Nanobody mutations at the interface with CbpM

The target is the chaperone-modulator protein CbpM from Enterobacterales.

Target sequence: MAEIEITYTVTELCQSTGIMQDELVEVVGLGVIMPLEPEATVWVFDADALNNLKRARRLQHELDLDWSGVAMTLMLLERIEQLKKENDQLRRQLDRFVQTS

Starting nanobody, numbered sequentially like the target: QVQLQESGGGLVQAGGSLRLSCTTSGFNGRFAIISWFRQAPGEEREFVGEITVGLDIIRYADSVKGRFTISRDNAKNTFYLQMNSLKTEDTAVYYCARLRTFLSSPGDDKNYGPWGQGTQVTVSS

Folding the sequences together gives this model.
């Protein structure tokens, strides 16, 4: 059986974050969030989209960036996390090699 | 709205080269991750490489590094996979796909789409 997923409408996302609807459309177009069914006439979003939108809004305010600047910042932060995970994996592999020698 | 179509597959002898194309329609994002995958019969889809549009960072799977090159045509929203020094183990259906958002977790098919039909690459010995 499918689990119940909490979804948010455009209005609910805007109310929760304080952004305008035209800003939400721009943020979707930049690839920061995506509706569950992008081709649908009525967009709905999941909790991950809400959390990412809140994160994007915080960056916008704190850094005085336009939405393109926010998107680039988020991409760079995601790349940093990927590199951290790779570094941790390599460290674990090195530790295992040292222990077997 | 975003539609991806793969082309350029075919039959080639080992050591040969092919260039695959991934043509997008409806894509106007300045920031995206476009990934190449391949799937041999009876196997799961395997990551081949990706381009992070906006940062122009390109990453490859170890199995193809140094032999495959990803590029894009800025004017036509077309992404290329240049495959050199092909081996029989490169035989697969090749797909291009967009990560739904660049913050989505990779590796889960639900986070990519839409998927095209793919293009068959067959490398004979």

The structures and binding effects described here, however plausible, are computed predictions and have not been measured.

1. As far as binding the target goes, T52I+S105K is predicted to be strongly detrimental. In the starting nanobody, T52 of CDR2 rests against target M75, while S105 of CDR3 makes no lasting contact. The candidate cannot be placed reliably on CbpM, so its new contacts are unknown. Isoleucine may crowd M75, but the added lysine could also be responsible. The starting sequence remains the working design, the best so far and the basis for the next candidate.

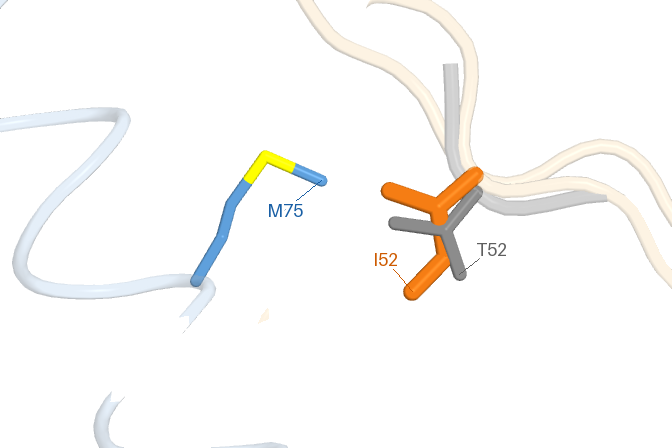
T52I overlaid on the starting pose beside target M75, with the old side chain gray, the new one orange and the target blue. Dashes in these pictures mark polar contacts in a single prediction; the discussion ignores those that don't recur across predictions.

2. F31V+L103Q on the target: probable impairment, and a large one. F31 in CDR1 lies against target L30, A71, M72 and M75, and L103 in CDR3 meets target N52 and L74. No dependable binding geometry emerges after the change. Valine shortens one hydrophobic contact and glutamine makes the other polar, so either could explain the loss. Neither is kept.

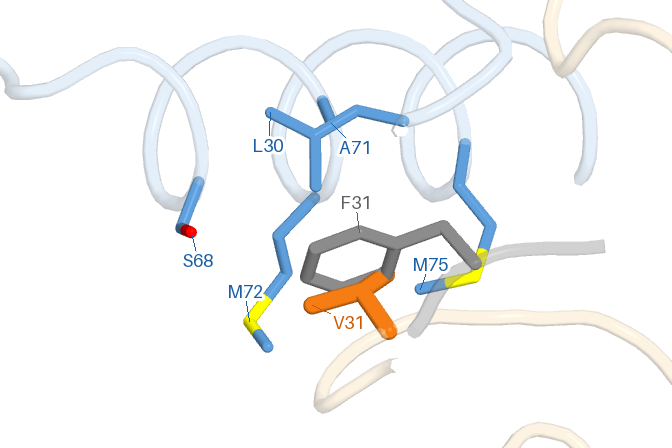
F31V with target L30, S68, A71, M72 and M75.

3. With L103F, the predicted affinity of the binder for the target falls steeply. Leucine fits against target N52 and L74, whereas the phenylalanine candidate has no well-defined position on CbpM and is dropped. Both side chains are hydrophobic, which suggests that this site selects for size and shape as well, and has trouble housing a rigid ring.

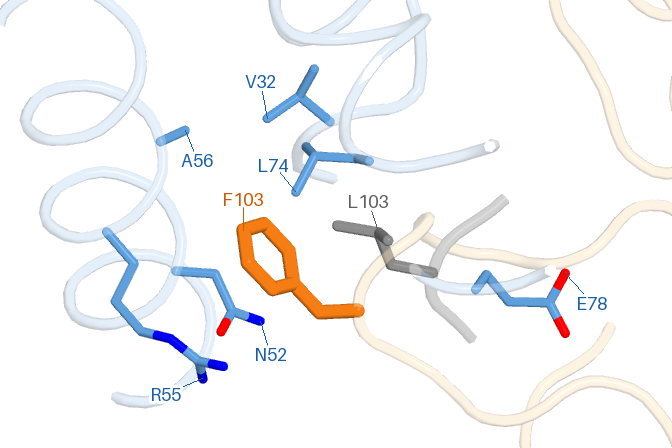
L103F among target V32, N52, R55, A56, L74 and E78.

4. Next is F31H+F102N. Computed verdict: a large loss. F102 in CDR3 forms a backbone-to-backbone hydrogen bond with target G31 and nestles among target G31, V32, A71, L74 and M75, sharing A71 and M75 with binder F31. With both phenylalanines replaced, the modelled complex becomes uncertain. Polar side chains probably suit this largely nonpolar surface poorly, though their separate costs are unknown. Both phenylalanines stay.

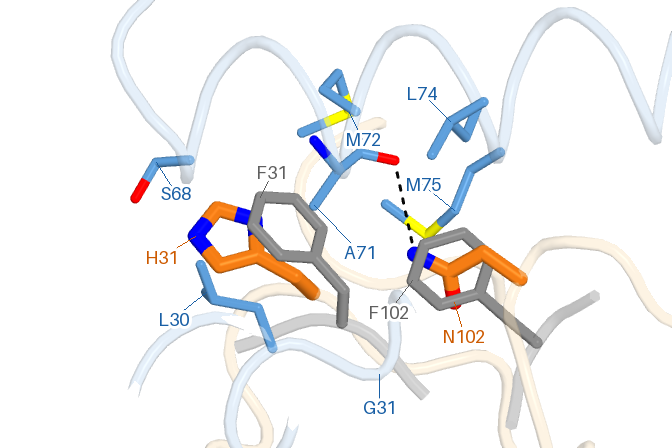
F31H+F102N with target L30, G31, S68, A71, M72, L74 and M75.

5. Now, when it comes to G29Y+L103T, predicted binding gets much worse. Binder G29 in CDR1 only grazes the target's own G29, while L103 supplies the contact with target N52 and L74. The candidate yields no trustworthy arrangement and is set aside. Threonine may be too short and polar to replace leucine, but exchanging a flexible glycine for tyrosine could also distort CDR1.

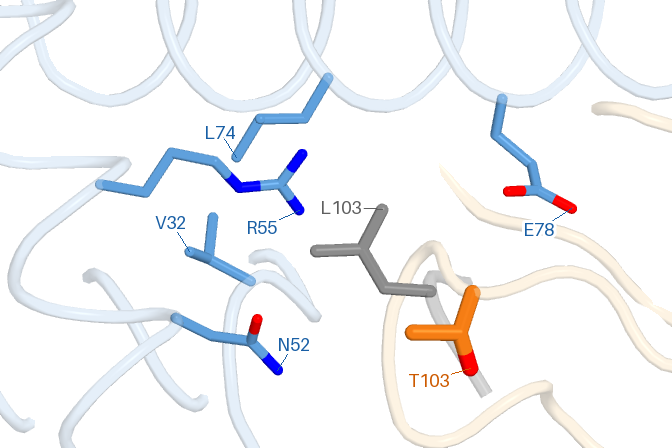
L103T with target V32, N52, R55, L74 and E78.

6. For binding to the target, R100Y is expected to be detrimental. R100 in CDR3 hydrogen-bonds to the backbone of target P35 and L36, in a loop. Arginine carries several donors on a flexible chain, well suited to reaching backbone carbonyls. Tyrosine presumably cannot reproduce this, although its contacts cannot be assigned with confidence. The working design keeps R100.

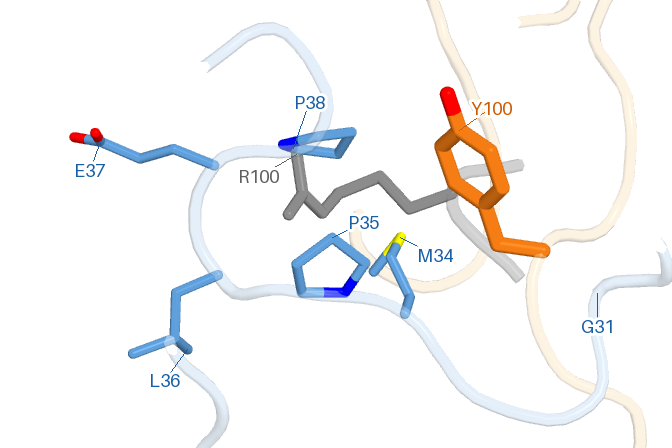
R100Y beside target G31, M34, P35, L36, E37 and P38.

7. T101L on the target: probable severe impairment. T101 in CDR3 lies along the target loop at V32, I33 and M34, and the leucine candidate finds no convincing fit. Although these neighbours are hydrophobic, a greasier side chain does not help. The likely reading is that a compact residue lets the two loops approach closely. T101 is retained.

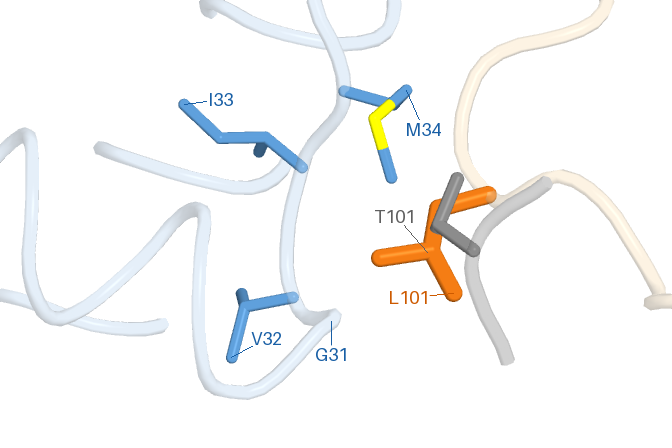
T101L overlaid on the working design's pose, with target G31, V32, I33 and M34.

8. With R59Q+F102V, predicted affinity stays about where it was. Glutamine at 59 in CDR2 removes a positive charge near target R79 and only brushes that residue. V102 keeps the backbone hydrogen bond and the contacts with target G31, L74 and M75, but gives up V32 and A71. The binder also shifts: its R98 gains a hydrogen bond to the backbone of target G29 and its P106 meets target R79, while L55 leaves target M75 and T101 leaves target I33. Gains and losses may cancel, so neither mutation can be called neutral alone. The pair is not carried forward.

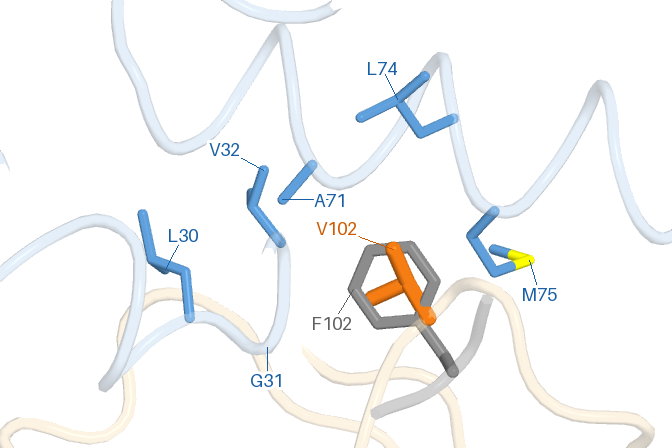
F102V with target L30, G31, V32, A71, L74 and M75.

9. Consider F102Q. Predicted verdict: a heavy loss. Glutamine could in principle keep the backbone hydrogen bond to target G31, yet the candidate has no reliable docking geometry. This points to the side chain, since a polar amide is probably a poor substitute for a ring against target V32, A71, L74 and M75. F102 remains.

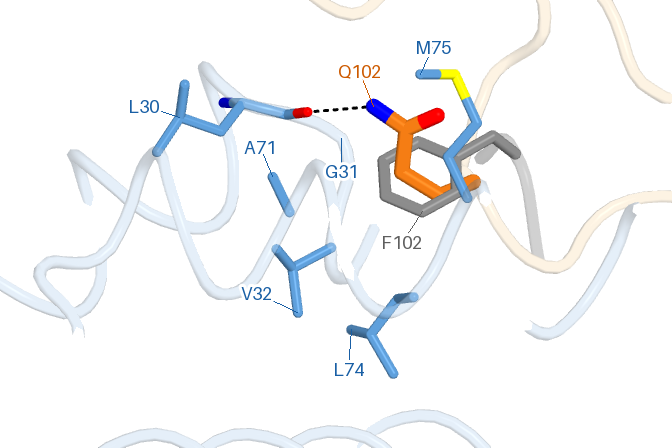
F102Q with target L30, G31, V32, A71, L74 and M75.

10. When it comes to R98L, modelled binding gets far worse. R98 in CDR3 makes only glancing contact with target G31 and M34, and the leucine candidate's placement is unresolved. Such light contacts do not explain so large an effect. Arginine may support the shape of CDR3, and it stays in the working design.

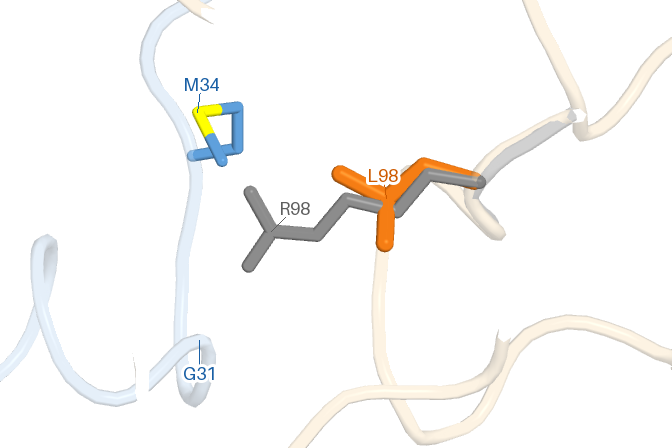
R98L overlaid on the working design's pose, near target G31 and M34.

11. As far as predicted binding goes, F102Y+L103Y is highly detrimental. The original CDR3 residues both press against target L74, and the double tyrosine candidate settles into no clear complex. Position 102 gains a hydroxyl in nonpolar surroundings, while 103 gains a ring, which already fares badly in L103F. The second change might suffice, so the effect of F102Y alone stays open. Both are discarded.

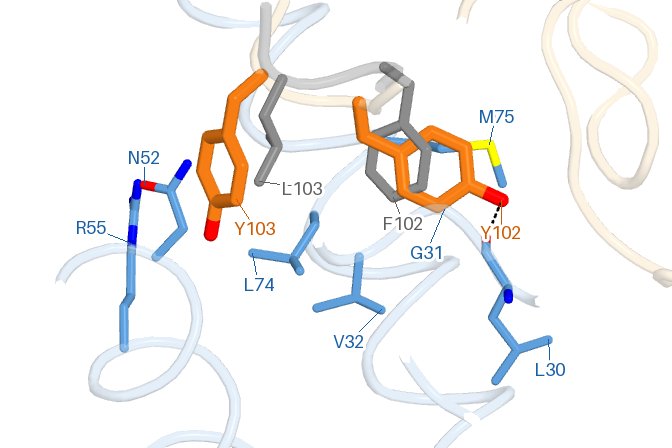
F102Y+L103Y with target L30, G31, V32, N52, R55, L74 and M75.

12. T52L+R59W on the target: probable major impairment. These CDR2 mutations replace the threonine against target M75 and the arginine near target R79, leaving no interpretable interface. Any relief of charge repulsion is apparently outweighed. Both candidates that enlarge residue 52 do badly, which hints at limited room, but each carries a second mutation, here a bulky tryptophan. The working design is unchanged.

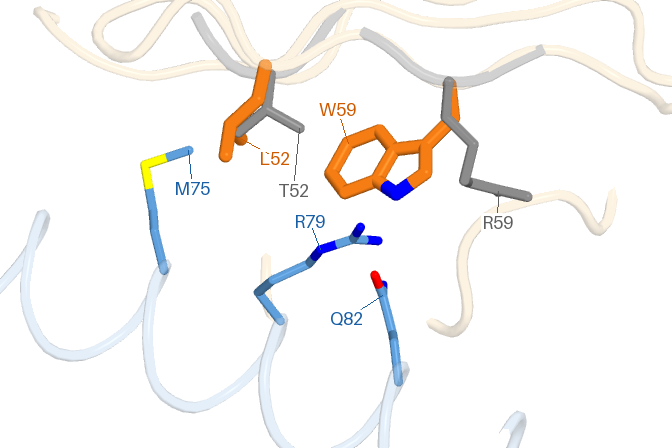
T52L+R59W overlaid on the working design's pose, with target M75, R79 and Q82.

13. With G54A, the predicted affinity of the binder rises sharply. G54 in CDR2 skims target M72, and alanine lightly touches both M72 and M75. That small difference hardly accounts for the size of the gain. The methyl group may fill a little space beside the methionines, and may also restrict the loop so that less flexibility is lost on binding. G54A enters the working design.

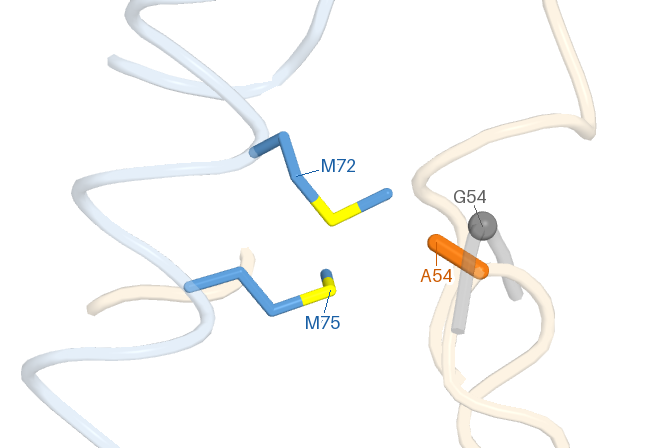
G54A beside target M72 and M75.

14. Take I58T+D109P. Computed verdict: a gain. Neither position 58 in CDR2 nor 109 in CDR3 holds a steady contact with CbpM, before or after, but binder R100 now leans against target M34. The benefit therefore seems indirect. Proline might stiffen CDR3, or threonine might adjust CDR2, and the two cannot be told apart here. Both join G54A in the working design.

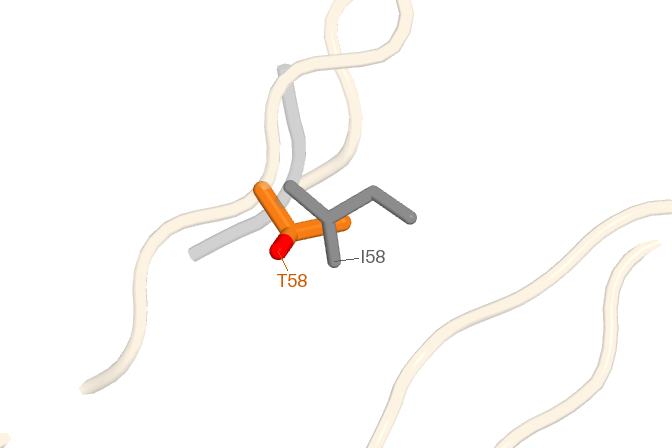
I58T, with no target residue near enough to be drawn.

15. Now, when it comes to F102I, predicted binding gets worse. Isoleucine keeps the backbone hydrogen bond to target G31 and touches the same residues as phenylalanine. Its neighbours rearrange, however: binder T52 and L55 lose target M75, and T101 loses target G31, while binder I33 gains M75 and A54 settles against M72 and M75. A branched side chain may fill this space less well than a flat ring, even with the same partners. The working design keeps F102.

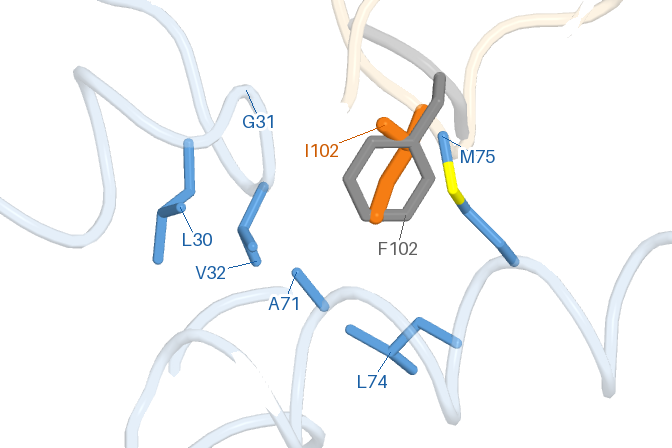
F102I with target L30, G31, V32, A71, L74 and M75.

16. As far as binding the target goes, R30Q is predicted to be about neutral. R30 in CDR1 hydrogen-bonds to target S68, whereas glutamine only just reaches target L30 and S68. The bond apparently contributes little, perhaps because water can satisfy the same groups. With no clear benefit, the mutation is left out.

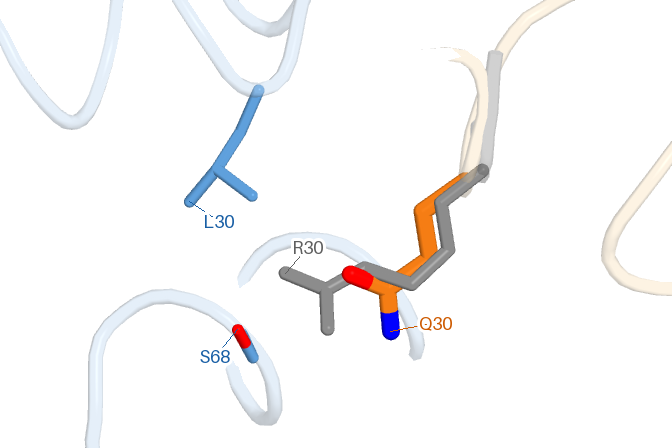
R30Q near target L30 and S68.

17. I57Q on the target: probably a wash. In the working design, I57 of CDR2 has only marginal contact with target R79. Glutamine forms a hydrogen bond to that arginine, and binder A54 sits more firmly against target M75. The new bond may only repay the cost of stripping water from its partners. I57 is retained.

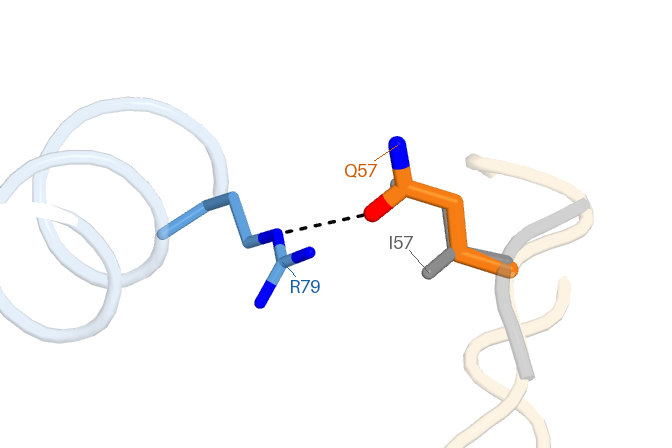
I57Q beside target R79.

18. With N28S+G113Y, the computed affinity for the target rises. Position 28 in CDR1 has no persistent contact as either asparagine or serine. G113 in CDR3 has none either, but tyrosine lies against target M34 and P38 and hydrogen-bonds to target E39, while binder R100 regains a hydrogen bond to the backbone of target L36. A ring tipped with a hydroxyl suits this mix of nonpolar and acidic residues. The contacts make G113Y the likelier contributor, although it is not tested alone. Both mutations are kept.

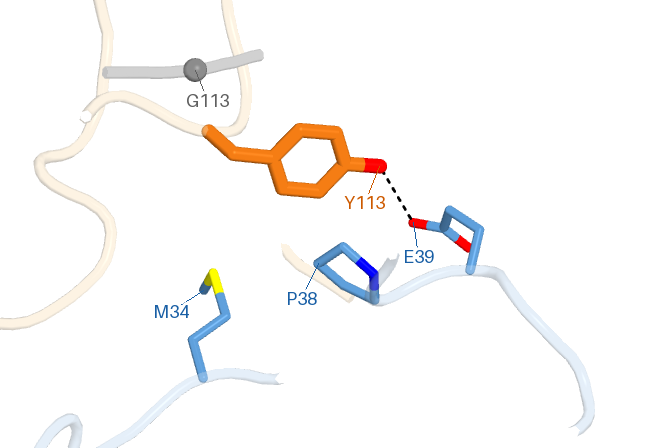
G113Y with target M34, P38 and E39.

The best design overall is candidate 18, which carries N28S+G54A+I58T+D109P+G113Y. It is predicted to bind far better than the start, and its interface is modelled with confidence.

Final sequence: QVQLQESGGGLVQAGGSLRLSCTTSGFSGRFAIISWFRQAPGEEREFVGEITVALDITRYADSVKGRFTISRDNAKNTFYLQMNSLKTEDTAVYYCARLRTFLSSPGDPKNYYPWGQGTQVTVSS

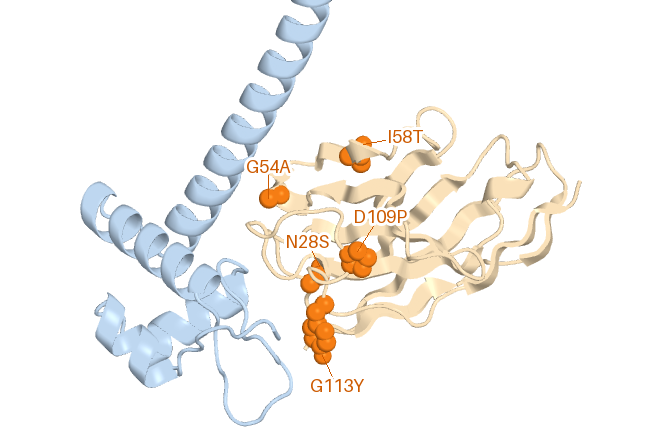
The whole final complex, with CbpM pale blue, the nanobody pale orange and the side chains that differ from the start as orange spheres.

The predictions favor a binder that covers the helical surface at target A71, M72, L74, M75 and L76 with closely fitting hydrophobic side chains. Binder F31, L55, F102 and L103 provide this cover, with T52 against target M75. Phenylalanine is preferred to isoleucine or glutamine at 102, although valine is tolerated alongside R59Q. Leucine is preferred to phenylalanine at 103, and alanine at 54 gives the clearest gain from a single mutation.

Along the target loop from G31 to E39, the predictions favor a compact threonine at binder position 101, an arginine at 100 to reach the target backbone, and an arginine at 98 despite its light contact. Tyrosine at 113 extends the interface over this loop, with a benefit seen together with N28S, and I58T+D109P helps without touching the target. Hydrogen bonds from positions 30 and 57 appear to matter little. The changes to avoid, on these predictions, are polar side chains in the hydrophobic centre, extra bulk at 101, 103 and possibly 52, and the replacements R98L and R100Y.